User: Two sequences to start with. The target is a DUF1104 domain-containing protein from Helicobacter, possibly just one domain of it: MFKRIFFVLVIFMGIAEAKDFLKVLDAMQLTQKERVAIKVVLEDYHQERKVYYKNINRTEELMFSELFQGRVVDFEKYKAILEEINEDYVEAQIKFYKLLSKKLGKERMQQLAQEMLK
The binder is a 65-residue minibinder, and this is the first template: MSEEIIKEAIIKLLKEYKSNITESELEEYADEALEKVIELGKEKITLQDLAFAVEEVLIEKFVEQ

Here is the predicted structure of the unmutated complex.
Amino acid sequence: MFKRIFFVLVIFMGIAEAKDFLKVLDAMQLTQKERVAIKVVLEDYHQERKVYYKNINRTEELMFSELFQGRVVDFEKYKAILEEINEDYVEAQIKFYKLLSKKLGKERMQQLAQEMLK
Amino acid sequence: MSEEIIKEAIIKLLKEYKSNITESELEEYADEALEKVIELGKEKITLQDLAFAVEEVLIEKFVEQ
């Protein structure tokens, strides 16, 4: 029950506060073993974020290029592409928070969520 | 944009991401992030490029030496 509510709040805030989680994690008193495990999780998520922004930027550039050229733009096509890119990103965010929760454990994950909600 | 301006933007970002960063860390991390930006080989460097480079350095340094 509480895990589901907590998880939902983290999802809604994760998009807006993604860069701030590094600050919170750095301030935690994590062991070196925990830091090694969490580093892998951070690296994987960082790569997914780079893919996401690259795909968004490429799609927008194509759409704006057609608009600039005065072409009739198929907006439904671009909507579908952007929806797929965003769906993939949401899946990457969920995976990140699930893996992070696993490495941090309940107490540290609650601490992280509390700081992110401020 | 010149390397001096890029490095100064990187320094500002590092201070935002890690407020307790020391002067020694700041110099080292900024040089490493600048190297990552240069390795992109782009003519036009965006603020997003700078942010990702800074994040990469901070993640690499997440495990203490």
Where do they meet?

Advisor: Mostly through the binder's third helix and the loop after it, with help from the end of helix 1. The target offers a greasy patch (Leu22, Leu25, Leu30, Ile38, Leu42) ringed by positive charge (Lys19, Lys23, Arg35, Lys39, Arg49, Lys50), plus His46, Tyr53 and the acidic Asp26 and Glu43. The binder's Phe62 sits in the greasy patch, Glu55 pairs with Arg49, Glu56 with Lys50, and Lys18 with Asp26. The structures and the binding outcomes here all come from a prediction model; no assay has measured them.

User: The first variant makes three changes: glutamate 55 to phenylalanine, glutamate 56 to lysine, and phenylalanine 62 to methionine. What happens?

Advisor: In the template, Glu55 touches the target's Leu22, His46 and Arg49, Glu56 touches His46 and Lys50, and Phe62 fills the greasy patch. The variant is predicted to be badly damaging, so the template stays. The model finds no dependable placement, so new contacts can't be read. One likely factor is Lys56 facing the target's Lys50, like charge against like.

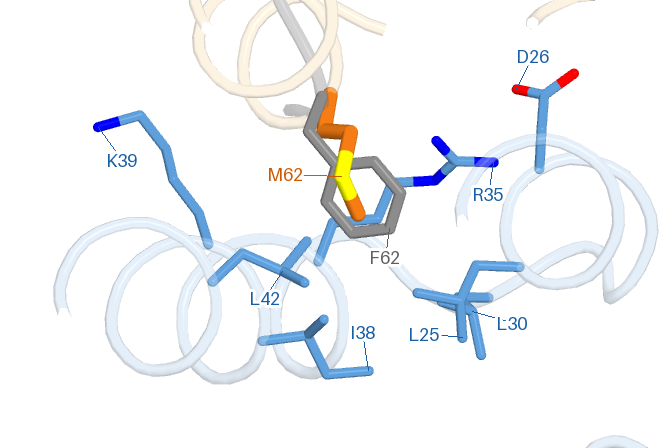
Binder phenylalanine 62 to methionine, old side chain gray and new one orange, near the target's Leu25, Asp26, Leu30, Arg35, Ile38, Lys39 and Leu42 in blue. Throughout, dashed lines are the polar contacts of just the one model drawn; the description keeps to bonds found in a majority of the models.

User: Now a gentler pair on the same template: glutamate 55 to asparagine and glutamate 56 to aspartate.

Advisor: Those are the same two glutamates, paired with the target's Arg49 and Lys50. The variant is predicted to weaken binding, and the template is kept. Asp56 still bonds to His46 and pairs with Lys50, but Asn55 touches only His46. Neutral asparagine can't form a charge pair with Arg49, which probably contributes.

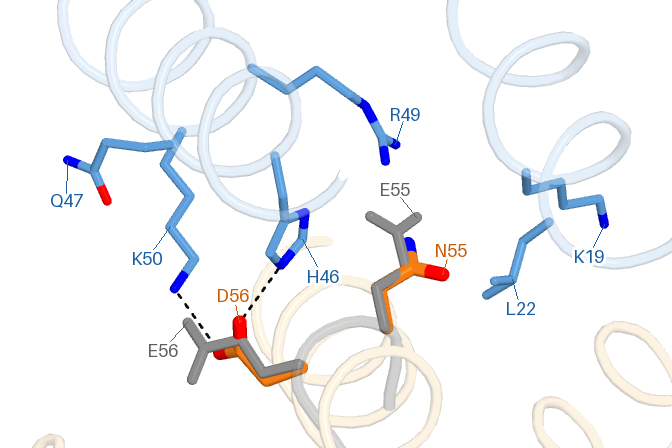
Binder glutamate 55 to asparagine and glutamate 56 to aspartate, near the target's Lys19, Leu22, His46, Gln47, Arg49 and Lys50.

User: Next, lysine 18 to methionine, glutamate 56 to aspartate and phenylalanine 62 to lysine?

Advisor: Lys18, in the loop after helix 1, pairs with the target's Asp26; Glu56 and Phe62 are in their usual places. The predicted effect is strongly negative, and the template doesn't move. Again no placement is reliable enough to read. Lys62 would put a charge into a greasy patch edged by Arg35 and Lys39, a plausible cause.

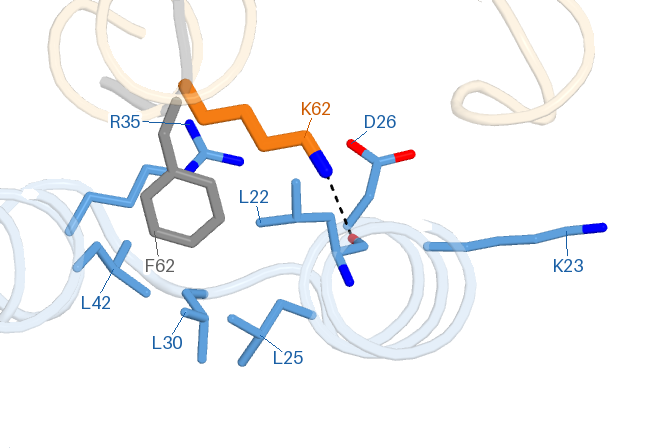
Binder phenylalanine 62 to lysine, near the target's Leu22, Lys23, Leu25, Asp26, Leu30, Arg35 and Leu42.

User: What about isoleucine 59 to methionine with glutamate 64 to isoleucine?

Advisor: Ile59, on helix 3, rests against the target's Leu42, Glu43 and His46; Glu64 bonds to Gln32 through its backbone. Binding is predicted to weaken, so the template holds. Met59 keeps all three neighbours, but Ile64 has no lasting contact, and Phe62 loses Lys39 and Leu42. Poorer packing around Phe62 may explain the drop, though which change causes it is unclear.

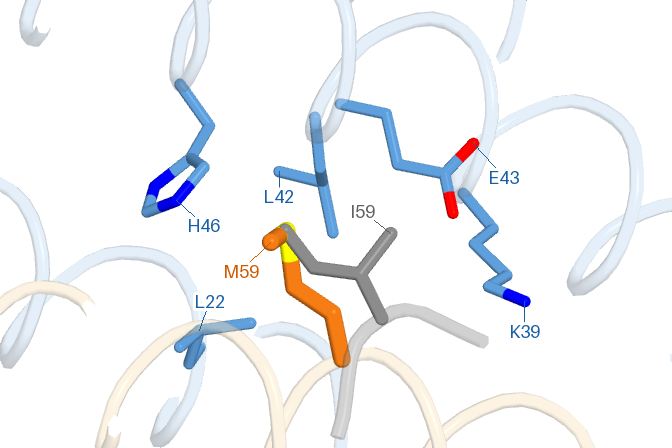
Binder isoleucine 59 to methionine, near the target's Leu22, Lys39, Leu42, Glu43 and His46.

User: Then serine 19 to proline and valine 63 to threonine, both in loops.

Advisor: Ser19 has no lasting contact, while Val63 lies against the target's Arg35, Val36 and Lys39. This variant is predicted to strengthen binding and becomes the new template. Pro19 now touches Lys23, and Thr63 keeps its neighbours while its backbone bonds to Gln32. The added contacts fit the gain, but the two changes can't be separated.

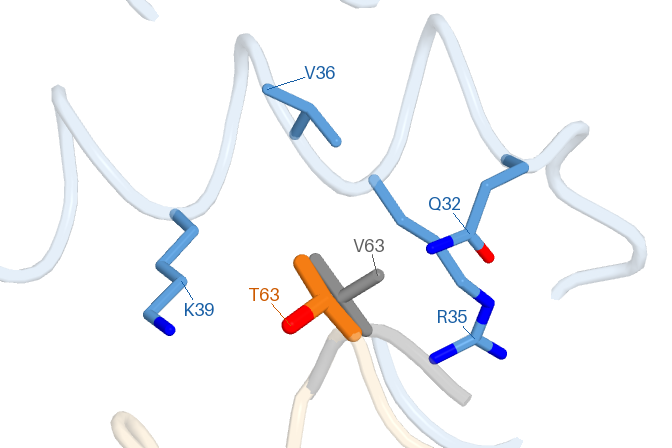
Binder valine 63 to threonine, near the target's Gln32, Arg35, Val36 and Lys39.

User: On that new template, try tyrosine 17 to phenylalanine, asparagine 20 to valine and glutamate 60 to alanine.

Advisor: Tyr17, at the end of helix 1, covers the target's Lys19 and Leu22. Asn20 only grazes Asp26, and Glu60 bonds to Lys39 through its backbone. The predicted effect is negative, and the template remains. Yet Phe17 keeps its contacts and adds Ala18, Ala60 keeps the backbone bond, and Val20 loses only that slight touch. The contacts don't explain the result.

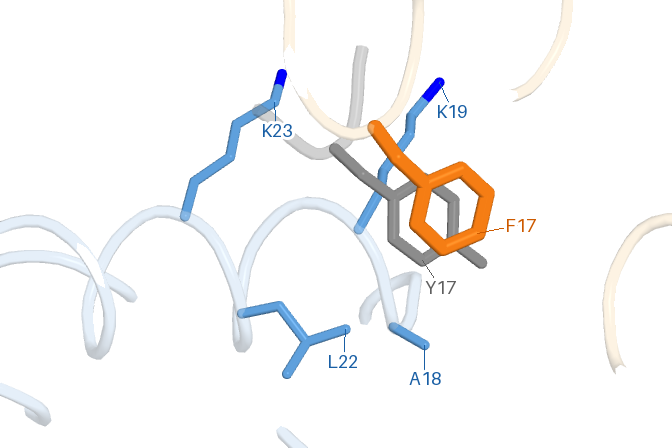
Binder tyrosine 17 to phenylalanine, near the target's Ala18, Lys19, Leu22 and Lys23.

User: And asparagine 20 to aspartate, glutamate 55 to phenylalanine and glutamate 56 to glutamine?

Advisor: The template has Asn20 near the target's Asp26 and the two glutamates opposite Arg49 and Lys50. This combination is predicted to be severely damaging, so it isn't carried forward. The model can't place it with confidence. Losing both negative charges that face Arg49 and Lys50 is a reasonable suspect.

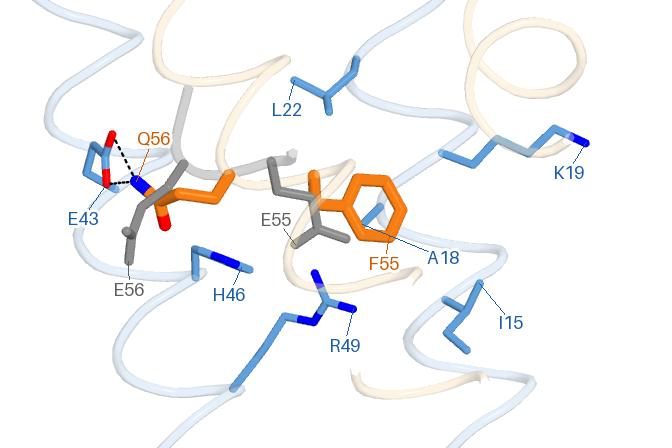
Binder glutamate 55 to phenylalanine and glutamate 56 to glutamine, near the target's Ile15, Ala18, Lys19, Leu22, Glu43, His46 and Arg49.

User: Two helix 3 changes now: glutamine 48 to valine and leucine 58 to tyrosine.

Advisor: Gln48 lightly touches the target's Arg49 and Tyr53; Leu58 has no steady partner. Binding is predicted to weaken despite new contacts, and the template stands. Val48 reaches Ile11 and Ile15, and Tyr58 meets Leu22 and bonds to Asp26. Meanwhile Lys18 loses its charge pair with Asp26 and Pro19 leaves Lys23, losses that may outweigh the gains.

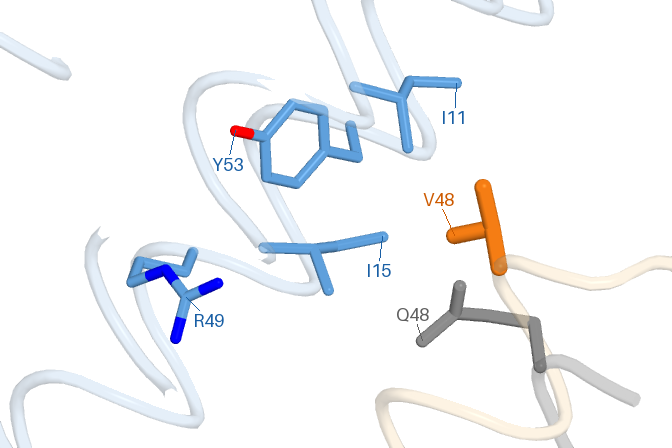
Binder glutamine 48 to valine, near the target's Ile11, Ile15, Arg49 and Tyr53.

User: Suppose glutamate 56 becomes leucine, glutamate 60 arginine and glutamine 65 serine.

Advisor: Glu56 pairs with the target's Lys50 and touches His46, Glu60's backbone bonds to Lys39, and Gln65 rests on Arg35. The variant is predicted to bind far less well, leaving the template unchanged. Arg60 gains a charge pair with Glu43, but Leu56 keeps only His46 and Ser65 just grazes Arg35. Lys18 also loses Asp26. Uncharged leucine can't pair with Lys50, probably part of the cost.

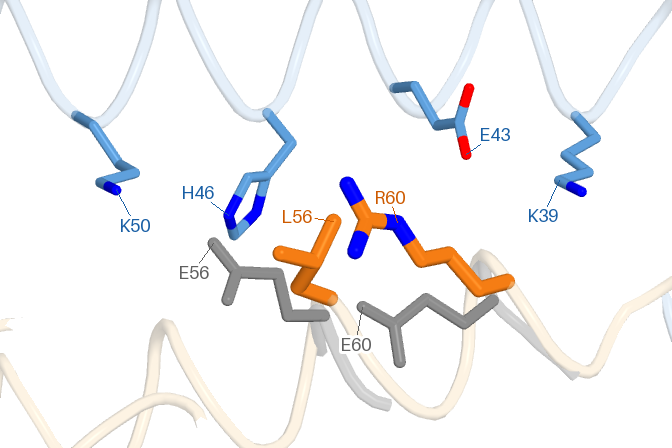
Binder glutamate 56 to leucine and glutamate 60 to arginine, near the target's Lys39, Glu43, His46 and Lys50.

User: How about glutamate 16 to arginine plus glutamate 56 to glutamine?

Advisor: Glu16, on helix 1, sits loosely by the target's Lys19 and Lys23, and Glu56 is paired with Lys50. The pair of changes is predicted to be damaging, so the template persists. Gln56 holds on to His46 but not Lys50, and Arg16 only brushes Lys23. Placing positive arginine beside lysines is likely unhelpful.

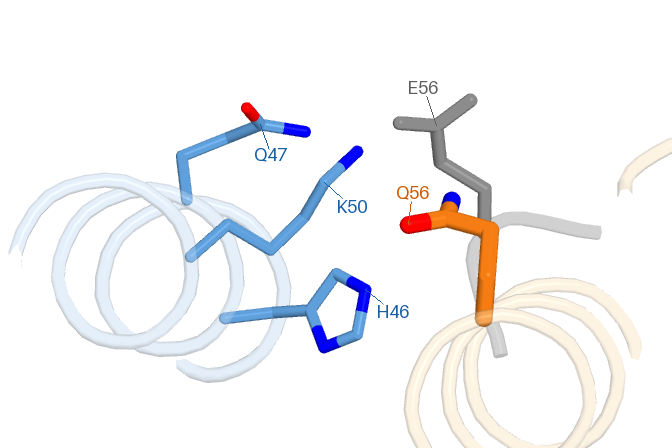
Binder glutamate 56 to glutamine, near the target's His46, Gln47 and Lys50.

User: Now three positions away from the target: lysine 15 to proline, glutamate 25 to glutamine and lysine 61 to histidine.

Advisor: None of the three has a steady target contact. Together they are predicted to be advantageous, and this variant is the new template. The replacements don't touch the target either, so the contacts don't explain the gain.

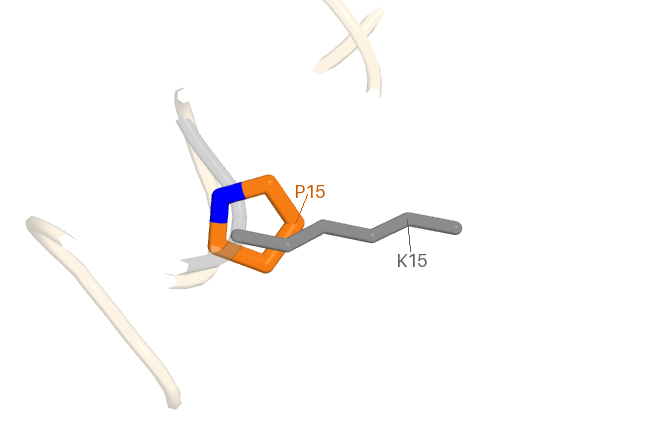
Binder lysine 15 to proline, with no target residue close enough to be drawn.

User: From there, glutamate 56 to aspartate, phenylalanine 62 to leucine, and threonine 63 back to valine?

Advisor: Glu56 holds the target's His46 and Lys50, Phe62 fills the greasy patch, and Thr63 touches Arg35, Val36 and Lys39 with a backbone bond to Gln32. The variant is predicted to weaken binding, and the template is retained. Asp56 keeps its bond and charge pair. Leu62 loses Leu25, Leu30 and Leu42, while Val63 loses Lys39 and the backbone bond, which Glu64 takes over. Leucine is smaller than phenylalanine and probably fills the patch less well.

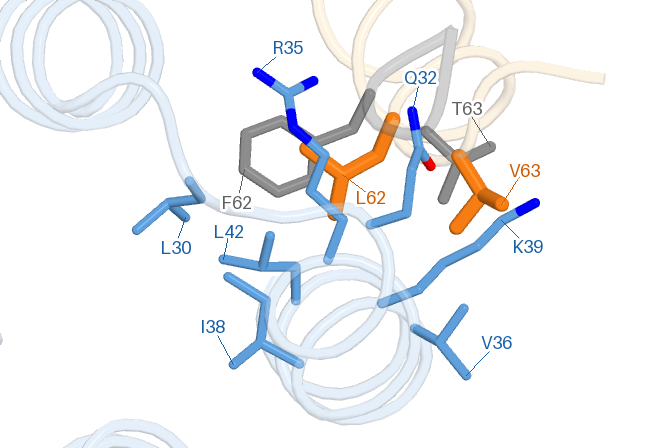
Binder phenylalanine 62 to leucine and threonine 63 to valine, near the target's Leu30, Gln32, Arg35, Val36, Ile38, Lys39 and Leu42.

User: Another trio: glutamate 16 to glutamine, lysine 18 to leucine and glutamate 56 to serine.

Advisor: In the current template all three form charge pairs, with the target's Lys19, Asp26 and Lys50 respectively. The predicted effect is negative, so the template is not replaced. Gln16 still bonds to Lys19, Leu18 merely lies against Asp26, and Ser56 touches only His46. Losing three charge pairs at once likely matters, though their shares are unknown.

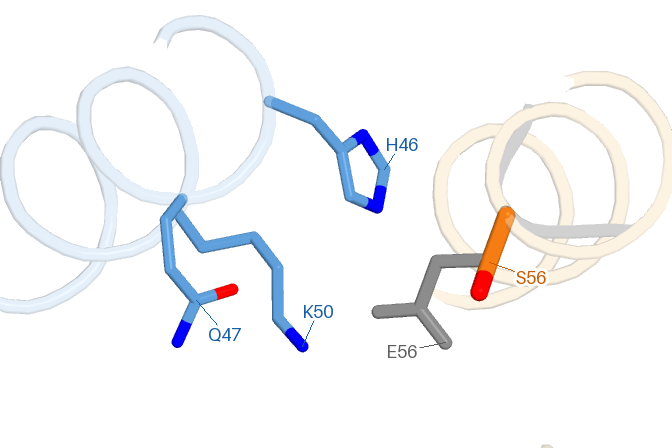
Binder glutamate 56 to serine, near the target's His46, Gln47 and Lys50.

User: Then isoleucine 5 to glutamate, glutamate 35 to glutamine and alanine 51 to lysine.

Advisor: None of these has a lasting target contact. The set is predicted to strengthen binding and becomes the template. The new residues don't reach the target; elsewhere, Gln48 settles on Tyr53 and Glu55 on Ala18. How the changes would cause that isn't evident.

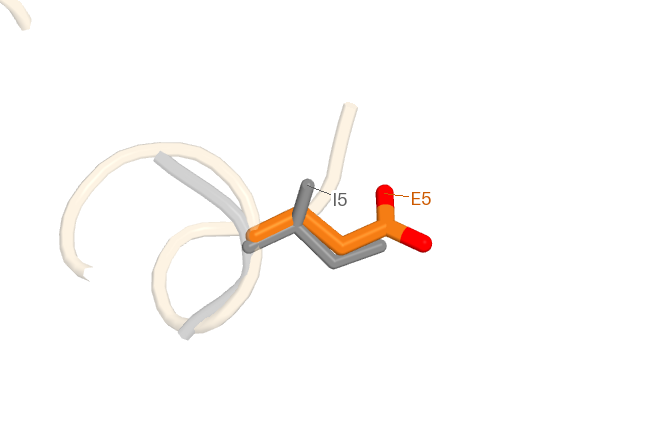
Binder isoleucine 5 to glutamate, with no target residue close enough to be drawn.

User: On this template, tyrosine 17 to aspartate, phenylalanine 52 to leucine and phenylalanine 62 to glutamate?

Advisor: Tyr17 covers the target's Lys19 and Leu22, Phe52 spans His46, Arg49, Lys50 and Tyr53, and Phe62 fills the greasy patch. The variant is predicted to be heavily damaging, and the template survives. Asp17 touches nothing steadily and Leu52 loses Lys50. Glu62 pairs with Arg35 but gives up the greasy contacts and sits near Asp26, a like charge, which probably hurts.

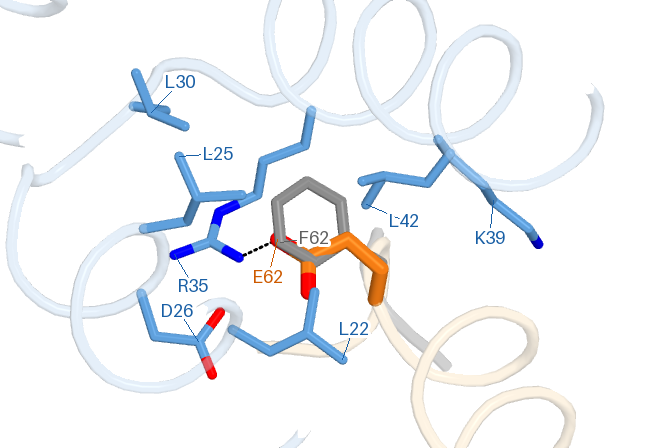
Binder phenylalanine 62 to glutamate, near the target's Leu22, Leu25, Asp26, Leu30, Arg35, Lys39 and Leu42.

User: And tyrosine 17 to glutamine, glutamine 48 to phenylalanine and phenylalanine 62 to leucine?

Advisor: Tyr17 and Phe62 have the roles just described, and Gln48 rests on the target's Tyr53. Binding is predicted to weaken; the template stays put. Gln17 shifts to Asp20, Phe48 still meets Tyr53, and Leu62 again loses Leu25, Leu30 and Leu42. Reduced greasy contact at 62 is a likely contributor.

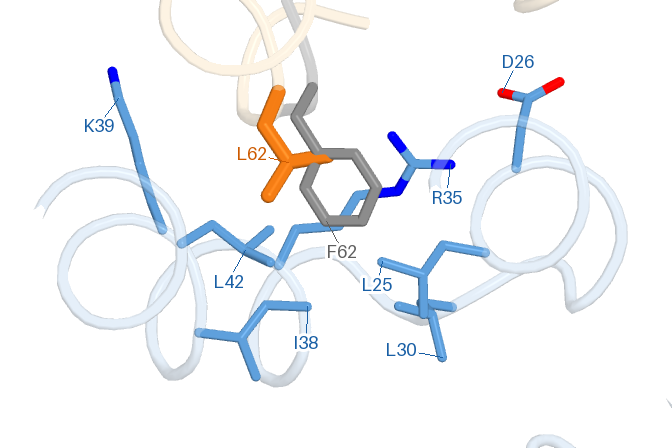
Binder phenylalanine 62 to leucine, near the target's Leu25, Asp26, Leu30, Arg35, Ile38, Lys39 and Leu42.

User: What of serine 24 to alanine with isoleucine 45 to proline?

Advisor: Neither residue steadily touches the target. The pair is predicted to be tolerated, with binding about unchanged, and the template is kept. The new residues make no contact either, which fits the flat result.

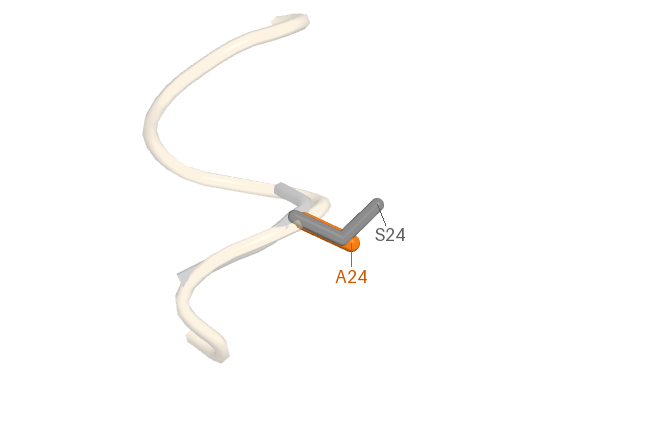
Binder serine 24 to alanine, with no target residue close enough to be drawn.

User: Which design is best overall, and what does this target want from a binder?

Advisor: The best is the template that gained glutamate 5, glutamine 35 and lysine 51, predicted to bind far better than the start: MSEEEIKEAIIKLLPEYKPNITESQLEEYADEALQKVIELGKEKITLQDLKFAVEEVLIEHFTEQ

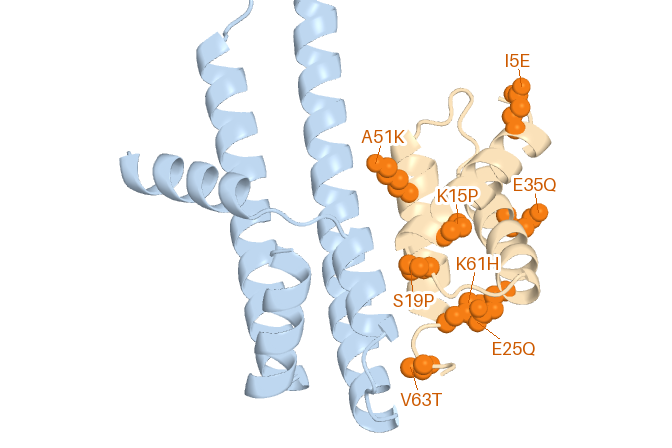
The whole final complex, target pale blue and binder pale orange, with side chains that differ from the start shown as orange spheres.

Every variant combines changes, so these lessons are what the predictions favor, not proof for single residues. Position 62 favors a large aromatic for the greasy patch: methionine, leucine, lysine and glutamate all appear in weaker variants, the charged ones in severe losses. Positions 55 and 56 favor glutamate, facing Arg49, Lys50 and His46; no replacement tried there comes with a gain, though aspartate at 56 can keep the charge pair. In the final model Glu56 touches only His46, so its pairing with Lys50 is less certain.

Tyrosine at 17 and phenylalanine at 52 look worth keeping, as does lysine at 18 opposite Asp26. Proline 19 and threonine 63 arrive together in a stronger variant. Avoid positive charge facing the target's lysines, and charge in the greasy patch. Finally, changes away from the interface can accompany predicted gains that contacts don't explain.